The target is the ribosomal processing cysteine protease Prp from Lactobacillales.

Target sequence: MIKVQFKENQDKHFVSMEISGHAMAGDYGEDVVCAGVSALSIALVNNLERMAGIQALVESDPEAGYLYVELPRELTAEQRALVDILFEQCQLALKEDIASNYPDYVQYVQG

Starting nanobody, numbered sequentially along the chain: QVQLVESGGGLVQAGGSLRLSCAASGFTSDNYGTHWYRQAPGKEREWVAAIFILRGSTHYADSVKGRFTISRDNAKNTVYLQMNSLKPEDTAVYYCNVKTQRRLRVTEEYWGQGTQVTVSA

Predicted complex (target, then binder):
């Protein structure tokens, strides 16, 4: 069971994303669901750098099926605006398009 | 030079417990994970558990979940694997492994020499 969790601060800004389970195994020919979770989560990490110019704190291990992404505490207003969009896009895709349609494989955990 | 030294292996009856240790020296990275792997004769090496330095988060293979606990003593630079409710299927050489990371990539990887765990029926 893949578990996906997003955390927000008290101002309702995203702080972190955590994925656990087998989504990060790296095996070819795995379920489409595992591939989708991996693509969305990897893209989030990379697009934070490409588009918002920030390096998140990242812990990951494909064998543990683990990815943790945490935002820096200090962001400019422009960075915060971009990051909010990038995180929301990823959160909505994982919650509404994957976990909602594949509840036997992915659980969205309320943050 | 980075060195990983495992200890604590041995012979134990089914249902028993052992605690493995992995002492690290010569190691200075600030973003890494420490892993335990095991390999039984004639089988491929199998991942068992991991602990990550930044958050202290712990992760387990399904086959050991609820029976094994990984932990870290930062003062001694030592990682432990507490193995409870041992089964004959847990018999293997257990290896300590450290992977340093930069974002999504492993940058360096180190292995210990292994310690034998034998669980008799």
């Amino acid at each position: 069971m893949i578990k996906v969790q997003f955390k927000e601060n008290q101002d309702k800004h995203f702080v972190s994303m955590e994925i656990s389970g087998h989504a990060m195994a790296g095996d070819y020919g795995e379920d489409v669901v595992c591939a989708g979770v991996s693509a969305l989560s990897i893209a989030l990490v990379n697009n934070l750098e490409r588009m918002a110019g920030i390096q998140a704190l990242v812990e990951s291990d494909p064998e543990a099926g683990y990815l943790y992404v945490e935002l820096p505490r200090e962001l400019t207003a422009e960075q915060r605006a971009l990051v909010d969009i990038l995180f929301e896009q990823c959160q909505l895709a994982l919650k509404e398009d994957i976990a909602s349609n594949y509840p036997d494989y992915v659980q969205y955990v309320q943050g | 030079q980075v060195q990983l030294v495992e200890s604590g292996g041995g012979l134990v009856q089914a249902g028993g417990s052992l605690r493995l240790s992995c002492a690290a020296s010569g190691f200075t990275s600030d973003n890494y994970g420490t892993h335990w792997y095991r390999q039984a004769p004639g089988k491929e090496r199998e991942w068992v558990a991991a602990i990550f330095i930044l958050r202290g988060s712990t992760h387990y293979a399904d086959s050991v979940k609820g029976r094994f606990t990984i932990s870290r003593d930062n003062a001694k630079n030592t990682v432990y694997l507490q193995m409870n409710s041992l089964k004959p299927e847990d018999t293997a050489v257990y290896y300590c492994n450290v992977k340093t990371q930069r974002r999504l990539r492993v940058t360096e990887e180190y292995w210990g020499q292994g310690t034998q765990v034998t669980v008799s029926a």

All structures and changes in binding described here are computed predictions, and none has been checked by experiment.

The first step is p.Phe52Tyr, and with it in place, predicted binding is weaker than for the starting design. Phe52, in the binder's CDR2 loop, rests against the target's Glu59, Asp61 and Tyr66. Tyrosine keeps those contacts and adds a hydrogen bond to Asp61, so the contacts alone don't explain the loss. The starting design remains the running best.

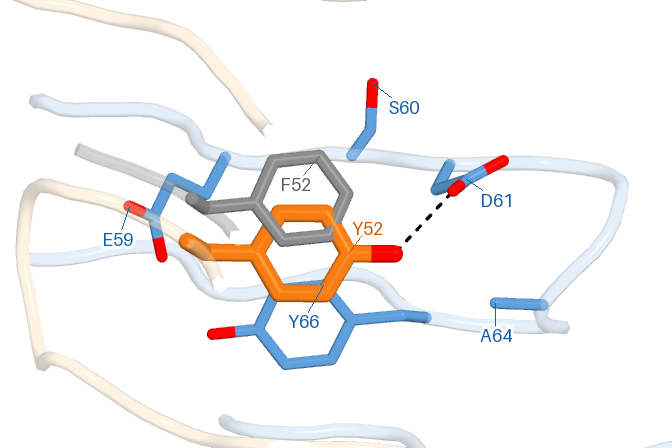
The p.Phe52Tyr swap near the target's Glu59, Asp61 and Tyr66, with the old side chain in gray, the new one in orange and target residues in blue. These views use one predicted model apiece and draw its polar contacts as dashes; the discussion ignores those that don't recur across predictions.

Adding p.Arg55Lys, p.Arg103Tyr and p.Leu104Gly together should make binding weaker. In CDR2, lysine keeps Arg55's salt bridge to the target's Glu18 but loses its hydrogen bonds to Glu59 and Tyr66, although the binder's Ile53 gains a backbone bond to Glu59. In CDR3, tyrosine trades Arg103's polar contacts for the target's Gln55, and glycine gives up Leu104's packing on Ile42 and Val45. The blame can't be pinned on one swap, and all three are dropped.

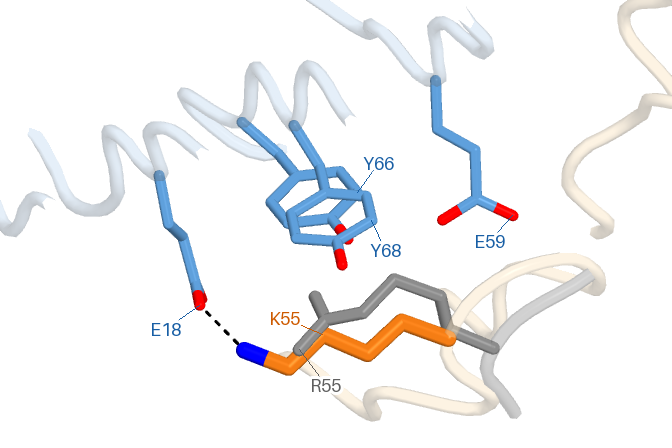
The p.Arg55Lys swap with the target's Glu18, Glu59, Tyr66 and Tyr68.

For the binder carrying p.Ser57Arg, predicted association is strongly disfavored relative to the running best. Ser57 in CDR2 hydrogen bonds to the target's Tyr66, whereas the arginine version yields no reliable model of the complex. Acidic target residues lie nearby, but a long side chain may simply not fit. Serine stays.

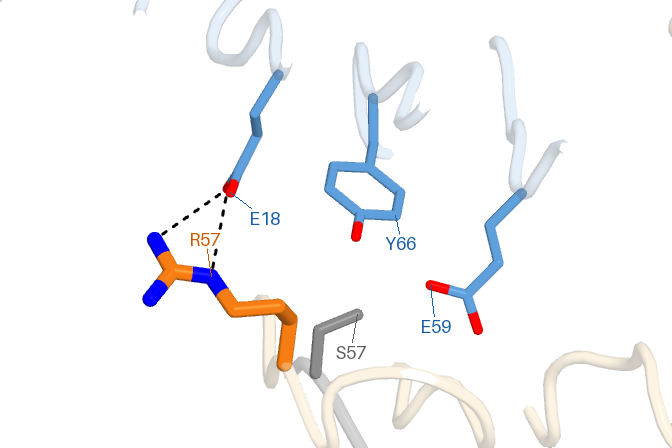
The p.Ser57Arg swap with the target's Glu18, Glu59 and Tyr66.

It seems from the modelling that p.Arg55Phe is very unfavorable to binding. The binder's Arg55 pairs with the target's Glu18, hydrogen bonds to Glu59 and Tyr66, and lies against Tyr68. With phenylalanine, the binder can't be placed with any certainty. A ring offers neither charge nor hydrogen bond donors, which probably matters on this acidic patch, so arginine is kept.

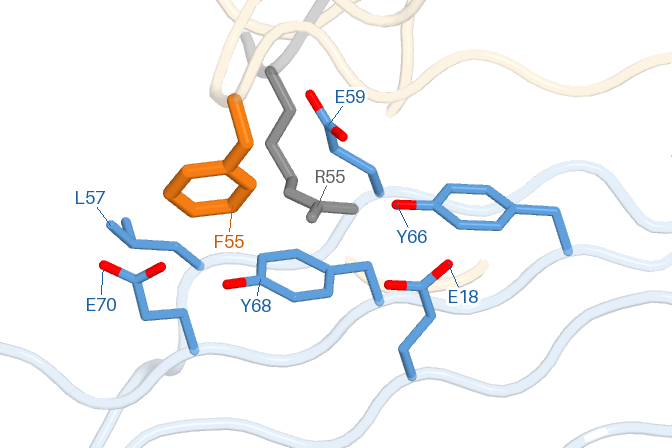
The p.Arg55Phe swap with the target's Glu18, Glu59, Tyr66 and Tyr68.

With p.Leu104Asn in place, the binder is predicted to underperform the running best. Leu104 in CDR3 sits on Ile42 and Val45, a hydrophobic spot on a target helix. Asparagine only grazes the target's Ile42, Val58 and Ser60. A polar amide is likely a poor cover for that greasy surface, and leucine stays.

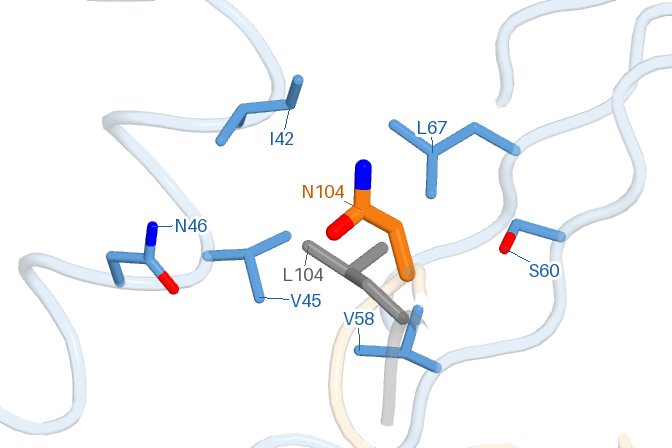
The p.Leu104Asn swap with the target's Ile42, Val45, Val58 and Ser60.

With p.Leu54Met, computed binding is about the same as for the running best. In this CDR2 position, both side chains lie against the target's Leu57 and Glu59, and the backbone hydrogen bond to Glu59 survives. The binder's Gln101 gains a bond to the target's Ser60, to no evident benefit. The swap is not carried forward.

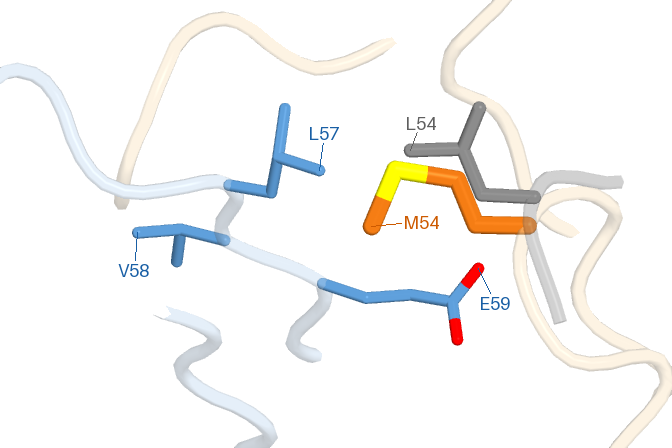
The p.Leu54Met swap with the target's Leu57, Val58 and Glu59.

Combining p.Phe52Tyr, p.Leu54Ile and p.Gln101Val should make binding much weaker. No trustworthy pose emerges, so there are no new contacts to compare. Tyrosine was already unhelpful alone, and valine in CDR3 can't make Gln101's hydrogen bond to the backbone of the target's Ser60. Either could contribute, but this step doesn't separate the swaps, and none is kept.

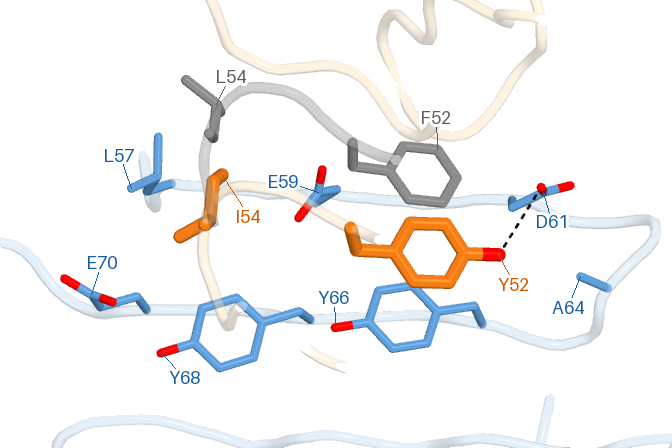
The p.Phe52Tyr and p.Leu54Ile swaps with the target's Leu57, Glu59, Asp61 and Tyr66.

For the binder carrying p.Arg103Gly, association is predicted to be favored over the running best. Arg103 looks valuable, with a salt bridge to the target's Glu49 and hydrogen bonds to Asn46 and the Val45 backbone. Glycine loses all of these and merely brushes the target's Gln55 and Val58, while the binder's Gln101 gains a bond to Ser60. The contacts don't account for the gain, though a more flexible CDR3 may settle with less strain. This becomes the running best.

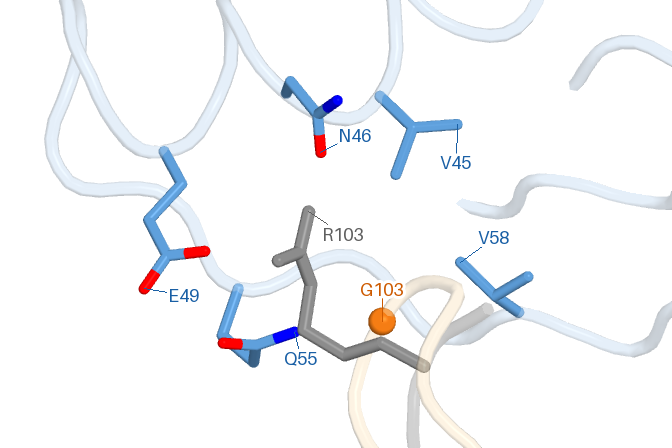
The p.Arg103Gly swap with the target's Val45, Asn46, Glu49, Gln55 and Val58.

In the models, p.Leu54Ile on its own seems inconsequential for binding. Isoleucine keeps the packing and backbone hydrogen bond at the target's Glu59, and also touches Leu57. As with methionine, one medium-sized hydrophobic side chain appears to serve as well as another. The running best keeps leucine.

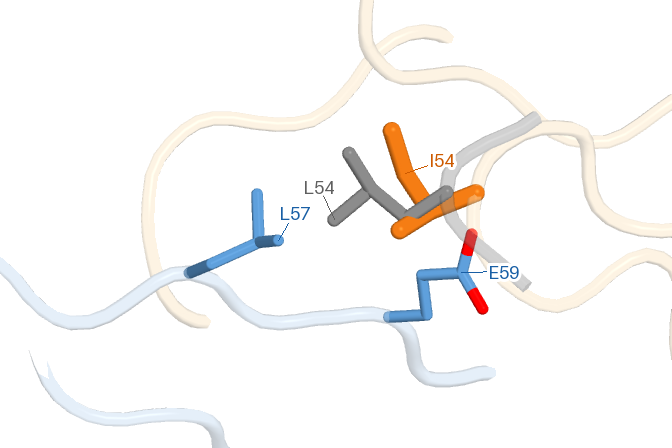
The p.Leu54Ile swap with the target's Leu57 and Glu59.

With p.Ala50Ser in place, the binder is expected to roughly match the running best. Ala50 in CDR2 hardly reaches the target's Asp61, while serine's hydroxyl forms a hydrogen bond with it. That bond may only repay the cost of shedding water from the two groups. The swap is set aside.

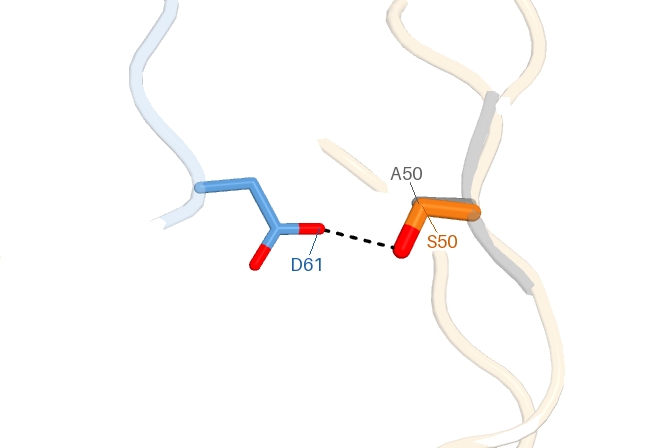
The p.Ala50Ser swap with the target's Asp61.

With p.Ala50Trp, p.Leu54Ile and p.Leu104Met, predicted binding is far weaker than for the running best, and the complex can't be modelled reliably. Isoleucine was harmless alone, which points toward the other two swaps. Tryptophan may crowd the target's Asp61, or methionine may fit Ile42 and Val45 less well than leucine does. Neither is tested alone, and the whole set is dropped.

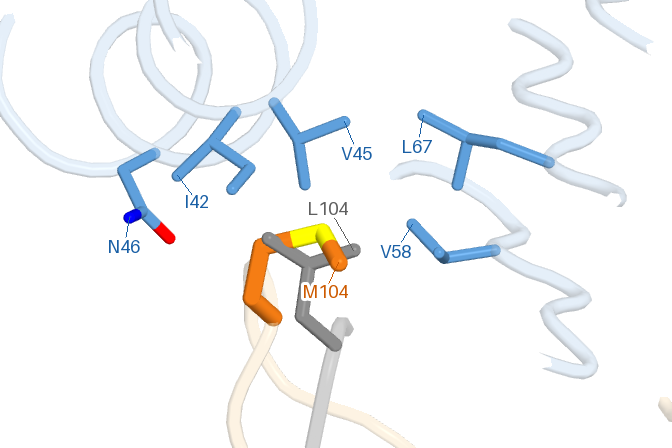
The p.Leu104Met swap with the target's Ile42, Val45 and Val58.

Adding p.Ala50Ser, p.Phe52Trp and p.Leu54Ile should make binding tighter. Ser50 and Trp52 both hydrogen bond to the target's Asp61, and the tryptophan lies across Glu59, Ser60 and Asp61, giving up phenylalanine's contact with Tyr66. Ile54 now rests on the target's Leu57 and loses the backbone bond to Glu59.

Elsewhere, the binder's Tyr37 bonds to the target's Glu63 and its Arg102 pairs with Glu49, while its Gln101 loses its bonds to Ser60. The serine and isoleucine were each neutral alone, which suggests that tryptophan, or the combination, makes the difference. All three enter the running best.

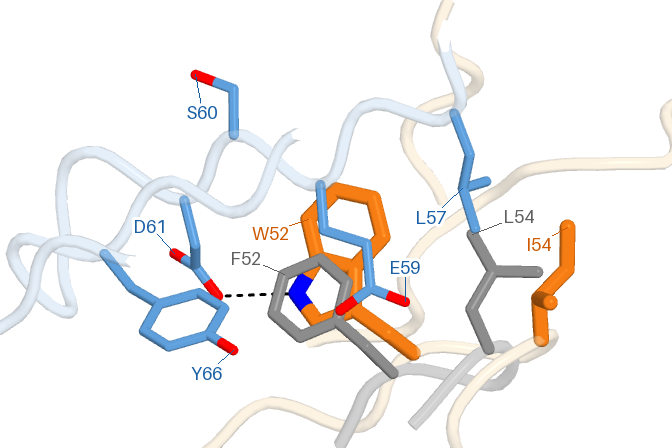
The p.Phe52Trp and p.Leu54Ile swaps with the target's Leu57, Glu59, Ser60, Asp61 and Tyr66.

For the binder carrying p.Asn31Asp, computed association is on par with the running best. Asn31 in CDR1 hydrogen bonds to the backbone of the target's Val58, whereas aspartate makes only glancing contact with Leu57 and Val58. That bond appears to be worth little, and the running best is unchanged.

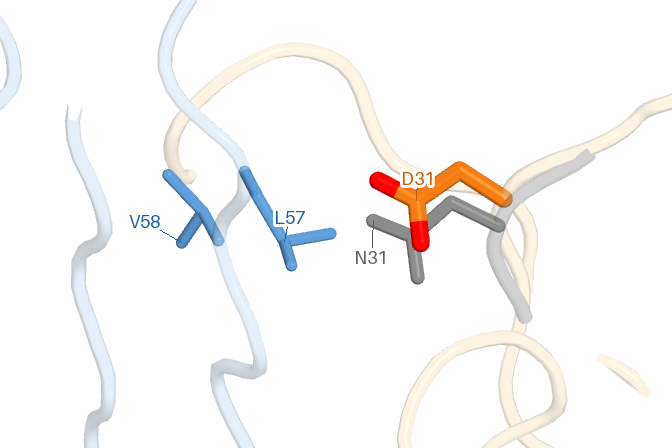
The p.Asn31Asp swap with the target's Leu57 and Val58.

The reversal p.Trp52Phe appears unfavorable to predicted binding. Phenylalanine regains contact with the target's Tyr66, and the binder's Gln101 returns to Ser60, but the ring's hydrogen bond to Asp61 disappears, as does the bond from the binder's Tyr37 to Glu63. This isolates tryptophan as a real contributor in the models, and it stays. Since tyrosine also bonded to Asp61 and fared poorly, the indole's size and geometry probably matter beyond the bond itself.

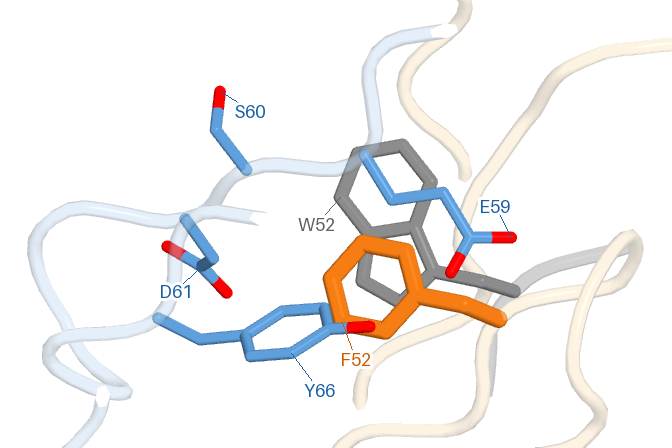
The p.Trp52Phe swap with the target's Glu59, Ser60, Asp61 and Tyr66.

With p.Ser29Asp, p.Asp30Ser and p.Trp52Phe together, the binder is expected to underperform the running best. The two CDR1 positions make no lasting contact with the target before or after. Phenylalanine again loses the hydrogen bond to the target's Asp61, and its showing in the previous step makes it the likely cause. None of these swaps is carried forward.

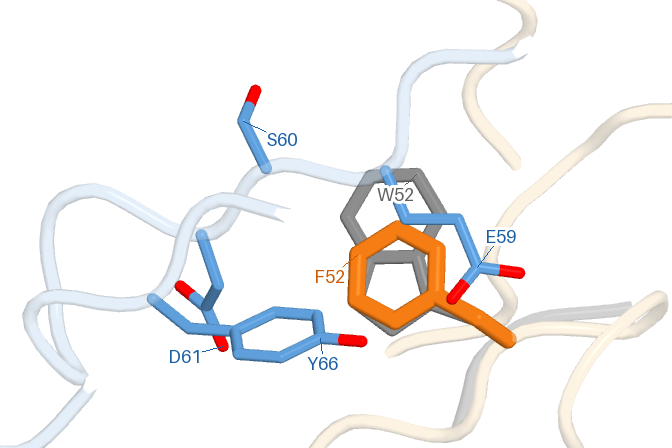
The p.Trp52Phe swap, from this combination, with the target's Glu59, Ser60, Asp61 and Tyr66.

With p.Ser29Asp alone, predicted binding is stronger than for the running best. Neither serine nor aspartate touches the target consistently, so contacts offer no explanation. An indirect effect on the shape of CDR1 is possible. The swap is kept.

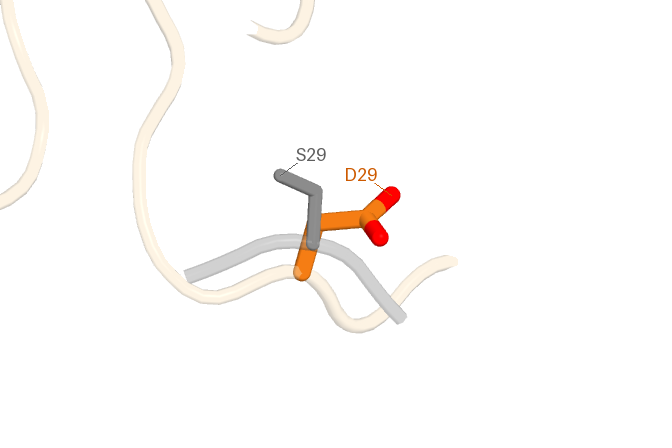
The p.Ser29Asp swap, with no target residue close enough to be drawn.

That design is the best overall, carrying p.Ser29Asp, p.Ala50Ser, p.Phe52Trp, p.Leu54Ile and p.Arg103Gly. It is predicted to bind far better than the starting nanobody, and its interface is modelled with confidence.

Final sequence: QVQLVESGGGLVQAGGSLRLSCAASGFTDDNYGTHWYRQAPGKEREWVASIWIIRGSTHYADSVKGRFTISRDNAKNTVYLQMNSLKPEDTAVYYCNVKTQRGLRVTEEYWGQGTQVTVSA

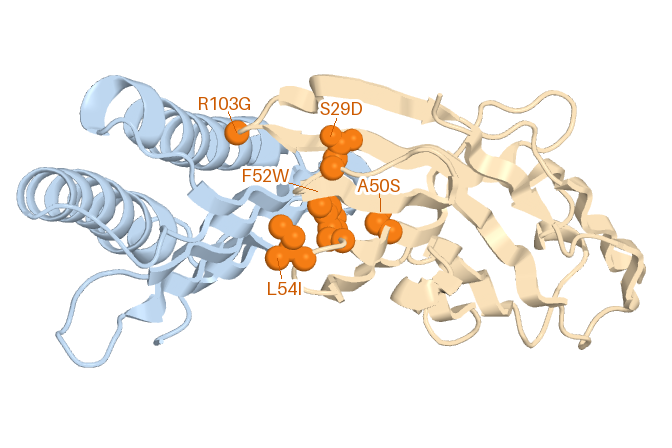
The whole final complex, with the target in pale blue, the binder in pale orange and the side chains that differ from the start as orange spheres.

The predictions favor a binder whose CDR2 covers the target's stretch from Leu57 to Asp61 and the neighboring Tyr66 and Tyr68. They prefer tryptophan at binder position 52, bonded to Asp61, and arginine at 55, which in the final model pairs with Glu59 and bonds to Tyr66. Small residues suit binder positions 50 and 57, while 54 accepts leucine, isoleucine or methionine. The binder's framework Tyr37 and Trp47, along with its His59, complete the contact around the target's Glu63, Ala64 and Tyr66.

In CDR3, the models favor leucine at 104 against the target's Ile42 and Val45, and glycine over arginine at 103, with Arg102 meeting Glu49 in the final design. Aspartate at binder position 29 helps for reasons that remain unclear. The predictions argue against tyrosine at 52, phenylalanine at 55, arginine at 57 and a polar side chain such as asparagine at 104, and against assuming that an extra hydrogen bond will improve the fit.